Engineer: The target is a DUF2384 domain-containing protein from Alphaproteobacteria, possibly just one domain of it. Its sequence is: MTGFAVVADVLGLPAREPASRSAFGLLSSIEAGLPVKALDRMALLLAPDDTQFKYRLVPKATYERRKSKHRLSSDEGIRLARLARVWGLALDLWQTEAEARDFLFRPHAMLEDRRPIDVVIQSEIGGELVLDILGSLKYGTAA

The starting design is a 79-residue minibinder: SEEEKQEILEALQRQFRILRDFHQYLLDRLEEAEKALEAAGGEDEEIKARIERLKGHLEKARHGMKVTFELYERVKAAQ

This is the structural model for those sequences.
Amino acid sequence: MTGFAVVADVLGLPAREPASRSAFGLLSSIEAGLPVKALDRMALLLAPDDTQFKYRLVPKATYERRKSKHRLSSDEGIRLARLARVWGLALDLWQTEAEARDFLFRPHAMLEDRRPIDVVIQSEIGGELVLDILGSLKYGTAA
Amino acid sequence: SEEEKQEILEALQRQFRILRDFHQYLLDRLEEAEKALEAAGGEDEEIKARIERLKGHLEKARHGMKVTFELYERVKAAQ
């Protein structure tokens, strides 16, 4: 329902932590370290046929170190939450996971023929640009 | 203020261009889906459902462009 609740659901965060479903609750969870399982889950949603996709989000050597503590860094968590927001908005627009993936992995003229997924992963500014565009599509199509 | 009016006009122009690019994307996806349905002999329910969703999105994008254009004209004329 709320955008922050959607992020928590996408990442599979426990329902018994209702603070994680608000803006500051999610921020606190990120600062404490999101579970590595949230990264695994996000990668499976975005690219179920690519076992290496998670390493675009957290390099393999770093991922292996995170597994021993079961927690991501705060920076890794921020990027993961942004991806979850992007996924939630794309799924809302397209209504199916297959079509949401198709949108994210195809070049778009509004992104200078870049793929939304690459733009989000490659930079924080690019991630905010994609979120702004998805929001613009949501409001423009809802009128 | 005149600065605020200009910022609104620029935001509406940007919104219109995003919707226009999105509308073209949807047209391209619809063409692909219609070709896929023809190749499947016209009887694939999953492709048919995708076509109907794309048509719905096209209607909303077209409506959004119209509303955005009309609002731009009203703001510009409000002097």

How does it sit?

Analyst: It presents two helices. On the first, the binder's I18 and F22 cover a hydrophobic patch formed by the target's W94, I133 and L137. Binder Y25 lies against target F103 and H108 and hydrogen bonds to D102, while binder Q15 hydrogen bonds to target S136. Binder R29 and E32 both meet target R106. On the second helix, R53 forms a salt bridge with target E99, and H57 rests on target W94. All structures and binding effects here are model predictions, and experiments might show otherwise.

Engineer: What does F22L+Y25S do?

Analyst: It is predicted to be strongly deleterious. The candidate has no reliable pose, so its contacts are unknown. Leucine offers less surface than F22 did to the target's W94 and L137, and serine cannot replace a ring against target F103 and H108. Either loss could be responsible.

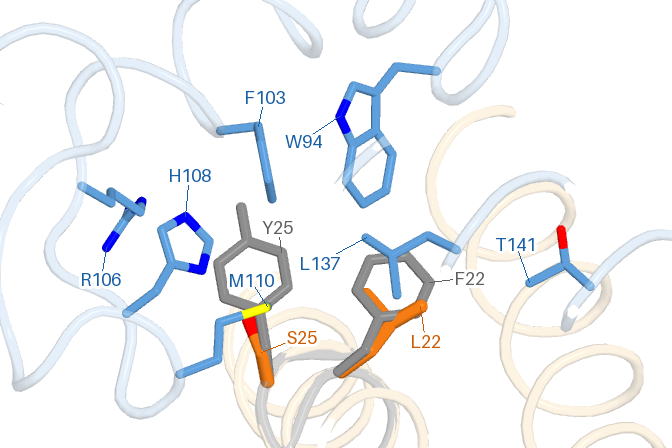
F22L+Y25S laid onto the earlier pose near target W94, F103, H108 and L137, with old side chains gray, new ones orange and target residues blue. Here and below, any dashes link polar atoms that lie close in one sampled model; only those that persist from model to model count as bonds in the text.

Engineer: And R14W+Y25E?

Analyst: The pair is predicted to be highly deleterious, again without a dependable pose. Binder R14 has no stable contact to lose at this stage. Glutamate at 25 removes the ring and would bring negative charge near the target's D102, a plausible cause, though the added tryptophan may also matter.

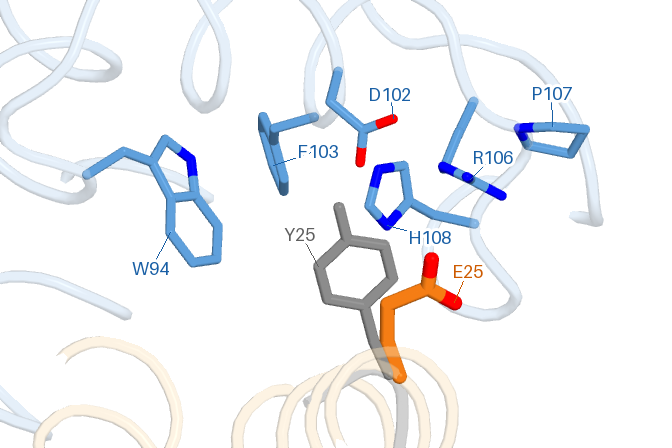
Y25E laid onto the earlier pose beside target D102, F103 and H108.

Engineer: How about I18F+R29K?

Analyst: A strongly deleterious effect is predicted, and the binder's placement becomes uncertain. Phenylalanine may fit poorly where I18 nestles against the target's I133 and L137. Lysine keeps the positive charge R29 holds near target R106, but lacks arginine's flat, stackable end.

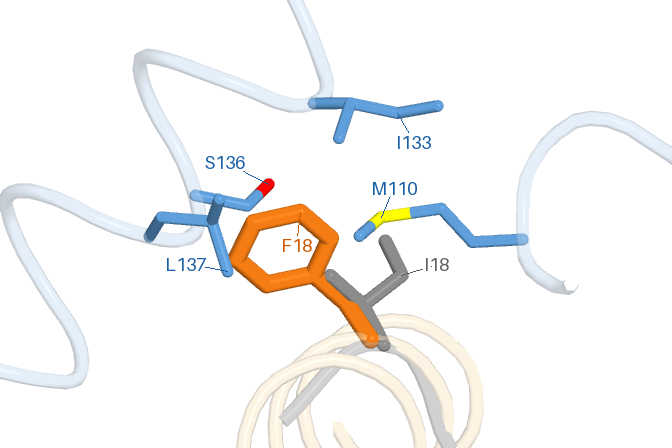
I18F laid onto the earlier pose near target I133 and L137.

Engineer: What happens with F22I+L26F+E32L?

Analyst: This is predicted to be severely deleterious, with no trustworthy pose. It removes the F22 ring from the target's W94 and L137, adds bulk where L26 only grazes W94, and gives up the charge that pairs E32 with target R106. Their effects cannot be separated.

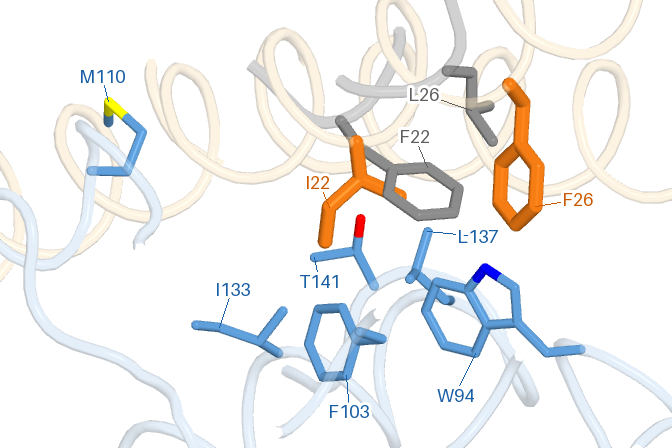
F22I+L26F with target W94, F103 and L137.

Engineer: What about Q15H+H23K?

Analyst: That is predicted to be strongly beneficial, and it becomes the working design. Binder Q15's hydrogen bonds to target S136 give way to a histidine ring lying against S136 and Y139. Binder F22 also gains target F103, although binder H63 loses its backbone hydrogen bond to target A143. Position 23 has no lasting contact either way, so better packing by H15 is the likelier explanation, but it is not isolated.

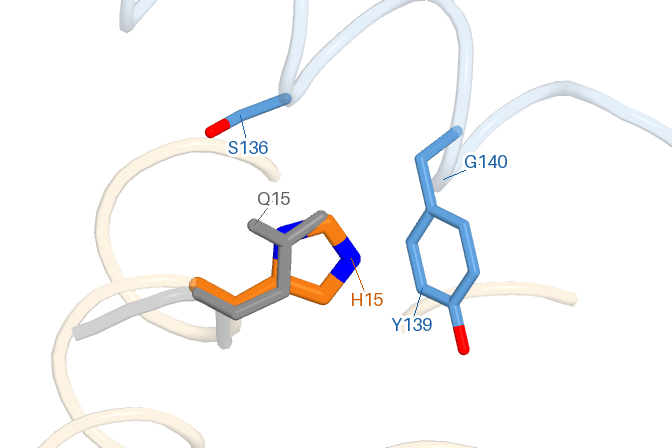
Q15H beside target S136, Y139 and G140.

Engineer: How does A11S+L26V compare with that?

Analyst: It is predicted to be beneficial, and both substitutions carry forward. Position 11 stays off the target. Binder L26 by now leans on target W94, whereas the shorter valine only brushes it. The contacts don't explain the gain.

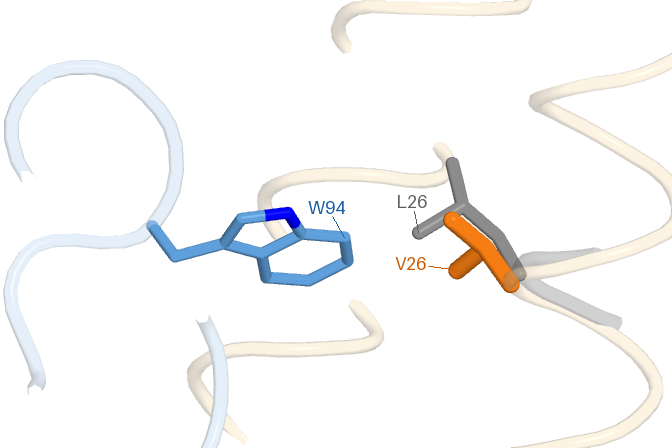
L26V next to target W94.

Engineer: And R14E+R50G+R53K?

Analyst: The combination is predicted to be strongly deleterious. In the working design, binder R14 now forms a salt bridge with target D132, R53 pairs with target E99 and touches T96, and R50 skims target E99 and D102. The candidate adopts a different pose, where none of the replacements holds a contact. Reducing the positive charge facing these acidic residues probably hurts, and glycine may weaken the helix.

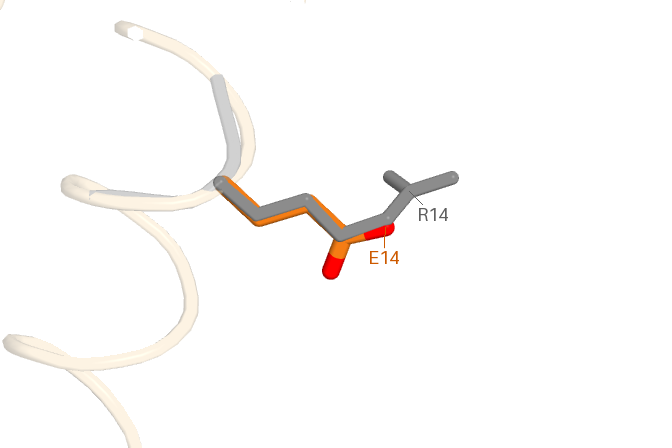
R14E with the old binder laid onto the new pose, and no target residue near enough to draw.

Engineer: What comes of H15Y+R50Y?

Analyst: It is predicted to be very deleterious. Binder Y15 keeps target S136 and hydrogen bonds to the G140 backbone, while binder Y50 rests against target E99 with no charge to complement it. Elsewhere, binder F22 loses its packing on target F103, Y25 loses a hydrogen bond to that residue's backbone, and R53 leaves target T96. Those losses may outweigh the new contacts.

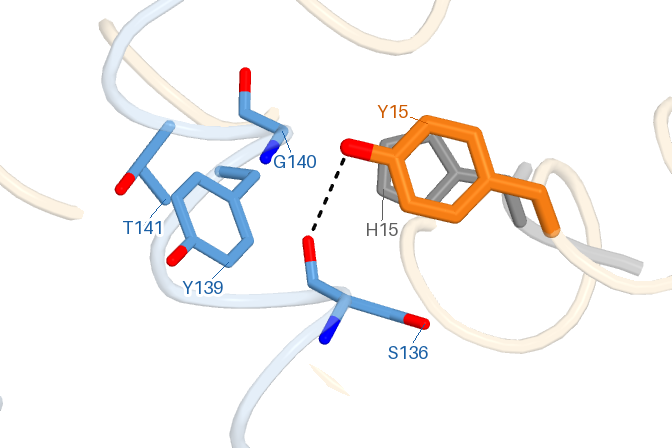
H15Y near target S136, Y139 and G140.

Engineer: What about R29Q+R50H?

Analyst: The prediction is strongly deleterious, with no credible pose. Glutamine would relieve the like-charge pairing of binder R29 with target R106, but may sacrifice their packing. Histidine at 50 also removes most of the charge near target E99 and D102. An apparent repulsion is not necessarily an easy gain.

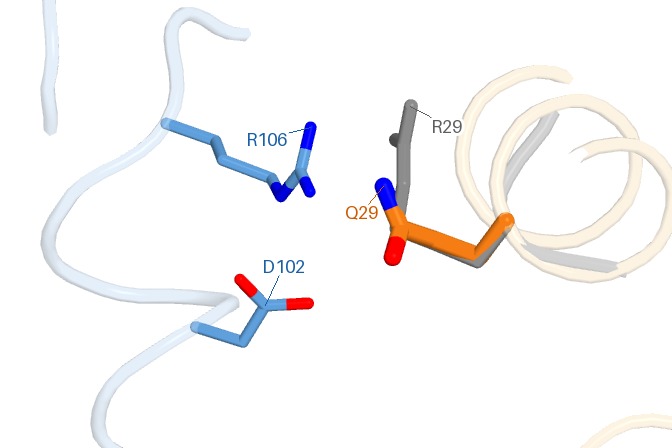
R29Q laid onto the earlier pose near target D102 and R106.

Engineer: And I18V+E32S?

Analyst: These are predicted to be heavily deleterious together, leaving the pose unresolved. Valine has one carbon fewer to offer the target's I133 and L137, and serine cannot keep E32's salt bridge to target R106. Either could loosen the first helix's hold.

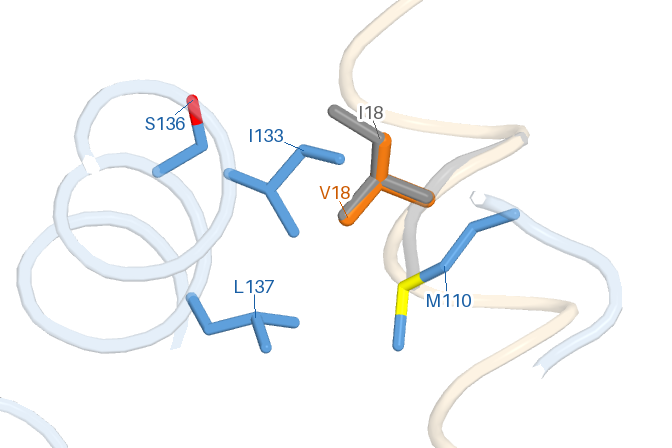
I18V with target I133 and L137.

Engineer: How does K60R+G64S fare?

Analyst: It is predicted to be neutral, so the working design stays. Arginine sits against target T141 as lysine did. Binder S64 turns a glancing contact with target G140 into packing and a backbone hydrogen bond, but binder L19 loses G140, perhaps offsetting that.

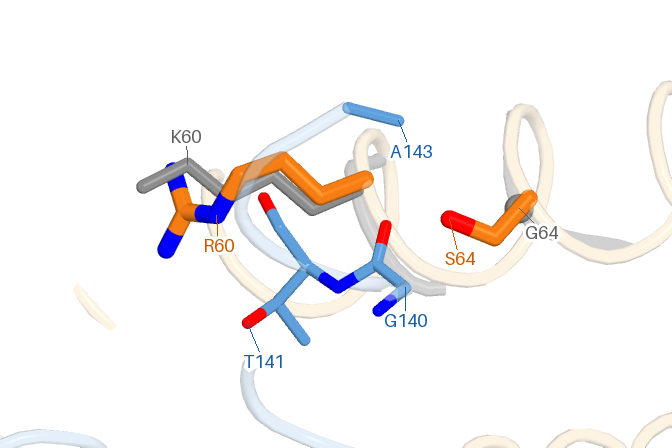
K60R+G64S beside target G140, T141 and A143.

Engineer: What does R53Y+K60T do?

Analyst: It is predicted to be strongly deleterious. The pose shifts, and binder Y53 trades the salt bridge with target E99 for packing against target W94 and Q95 and a hydrogen bond to the L93 backbone. The shorter T60 no longer holds target T141, and binder L19 leaves target G140. The second helix may depend on its long, positive side chains to stay in place.

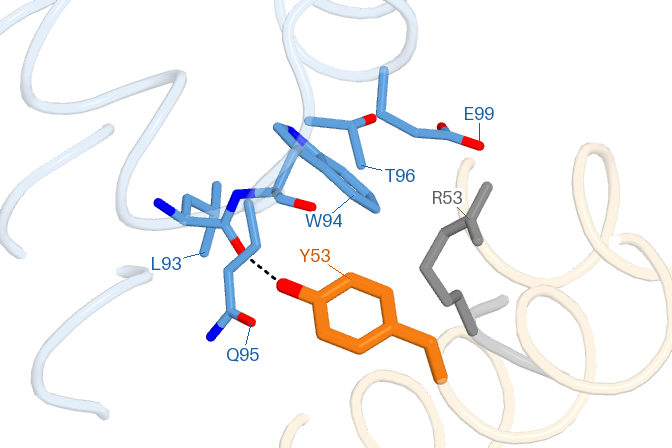
R53Y among target L93, W94, Q95, T96 and E99.

Engineer: What about G64D+V67A+E73K?

Analyst: This set is predicted to be beneficial and joins the working design. Binder D64 lightly touches target L137, G140 and T141, A67 just reaches T141, and K73 stays clear. Binder K60 moves from target T141 to hydrogen bond with the backbone of L137 and K138, and binder H15 gains packing on target G140 as L19 loses it. Lysine suits the free carbonyls at the end of a target helix, which may explain the gain, though no single substitution can be credited.

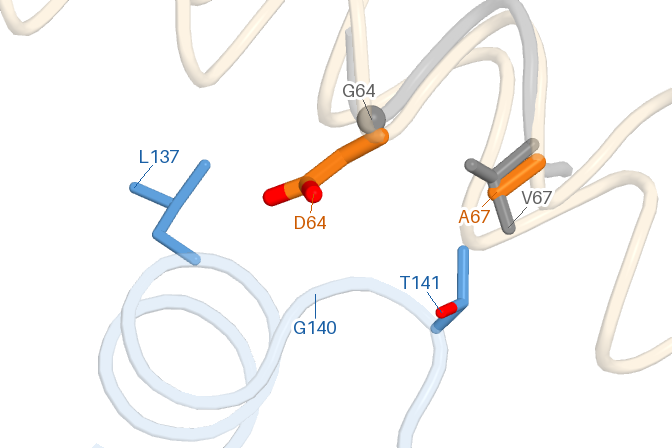
G64D+V67A near target L137, G140 and T141.

Engineer: And L19N+R29K?

Analyst: The effect is predicted to be strongly deleterious. Binder K29 gains a salt bridge with target D102 and stops packing against R106, though it remains near that charge. Binder Y25 adds a hydrogen bond to target D102 and L54 reaches target W94, while R53 loses target T96. Binder N19 grazes target L137 as leucine did. The contacts don't clearly account for the drop, but a polar residue at 19 may disturb the binder's own packing.

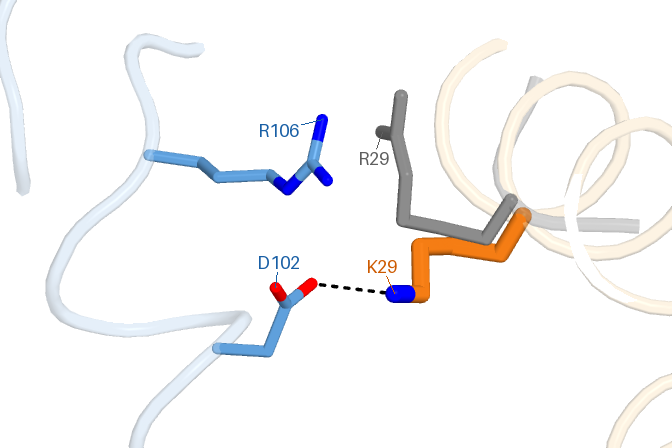
R29K with target D102 and R106.

Engineer: How about I18L+Y25M?

Analyst: It is predicted to be sharply deleterious. Binder L18 keeps target I133 and L137 and adds M110. Binder M25 still touches target W94, F103 and H108, but loses R106 and tyrosine's hydrogen bond to the F103 backbone. Binder F22 gains target M110 and R29 pairs with target D102, yet R14 loses its bridge to target D132 and D21 lets go of target A109 and M110. Hydrophobic contact alone seems insufficient here.

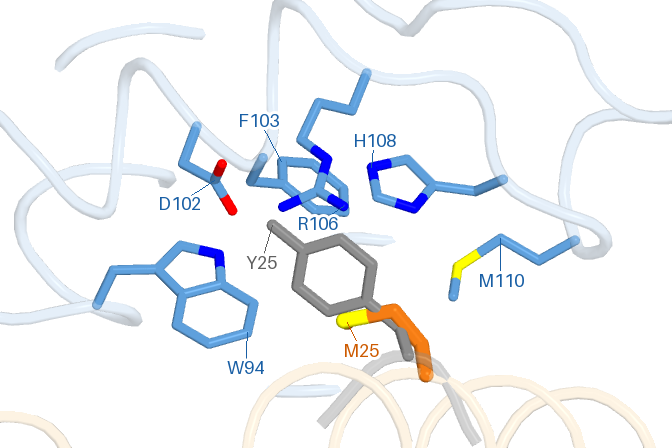
Y25M among target W94, F103, R106 and H108.

Engineer: What happens with H15Y+K60R?

Analyst: It is predicted to be neutral and is not kept. Binder Y15 retains target S136 and G140 and adds T141, but lacks histidine's hydrogen bond to G140. Binder R60 loses lysine's backbone hydrogen bonds. Tyrosine thus looks tolerable at 15, hinting that R50Y drove the earlier loss, although the working design has since changed.

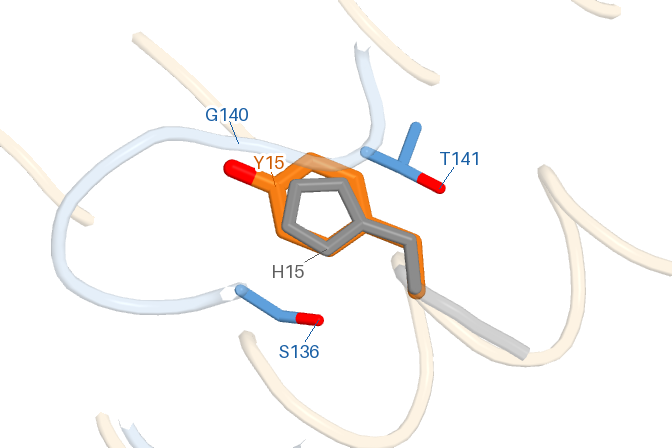
H15Y beside target S136, G140 and T141.

Engineer: Which design comes out best?

Analyst: The one carrying A11S+Q15H+H23K+L26V+G64D+V67A+E73K. It is predicted to be far better than the start, with a confidently modelled interface. Its sequence is: SEEEKQEILESLQRHFRILRDFKQYVLDRLEEAEKALEAAGGEDEEIKARIERLKGHLEKARHDMKATFELYKRVKAAQ

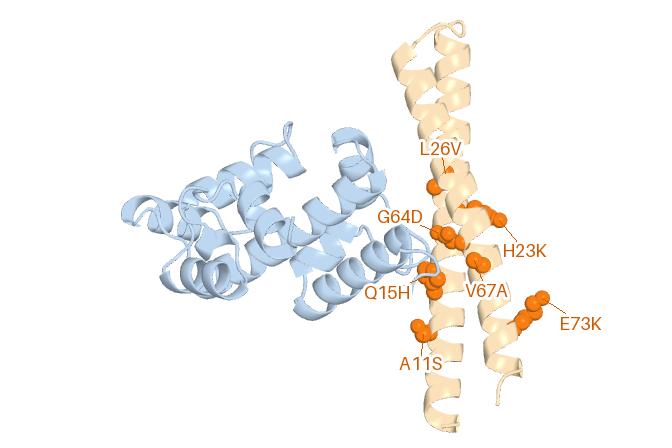
The whole final complex, with the target pale blue, the binder pale orange and side chains that differ from the start as orange spheres.

Engineer: So what does this target want from a binder?

Analyst: The predictions favor a hydrophobic center on the first helix: isoleucine at 18 against the target's I133 and L137, phenylalanine at 22 against its W94, F103 and L137, and tyrosine at 25 to both pack and hydrogen bond to the F103 backbone. A ring at 15 suits target S136 and G140. Binder D21 and H57 also contact the target, at M110 and W94 respectively, but neither is varied.

Around that center they favor charged partners: binder R14 for target D132, R53 for target E99, and E32 with R29 at target R106. Binder K60 meets the backbone of target L137 and K138, though arginine appears tolerated.

They argue against reshaping 18, 22 or 25, replacing the arginines at 29, 50 and 53, or removing the charge at 32. Since every candidate combines substitutions, these are patterns across candidates, and no single position's effect is established.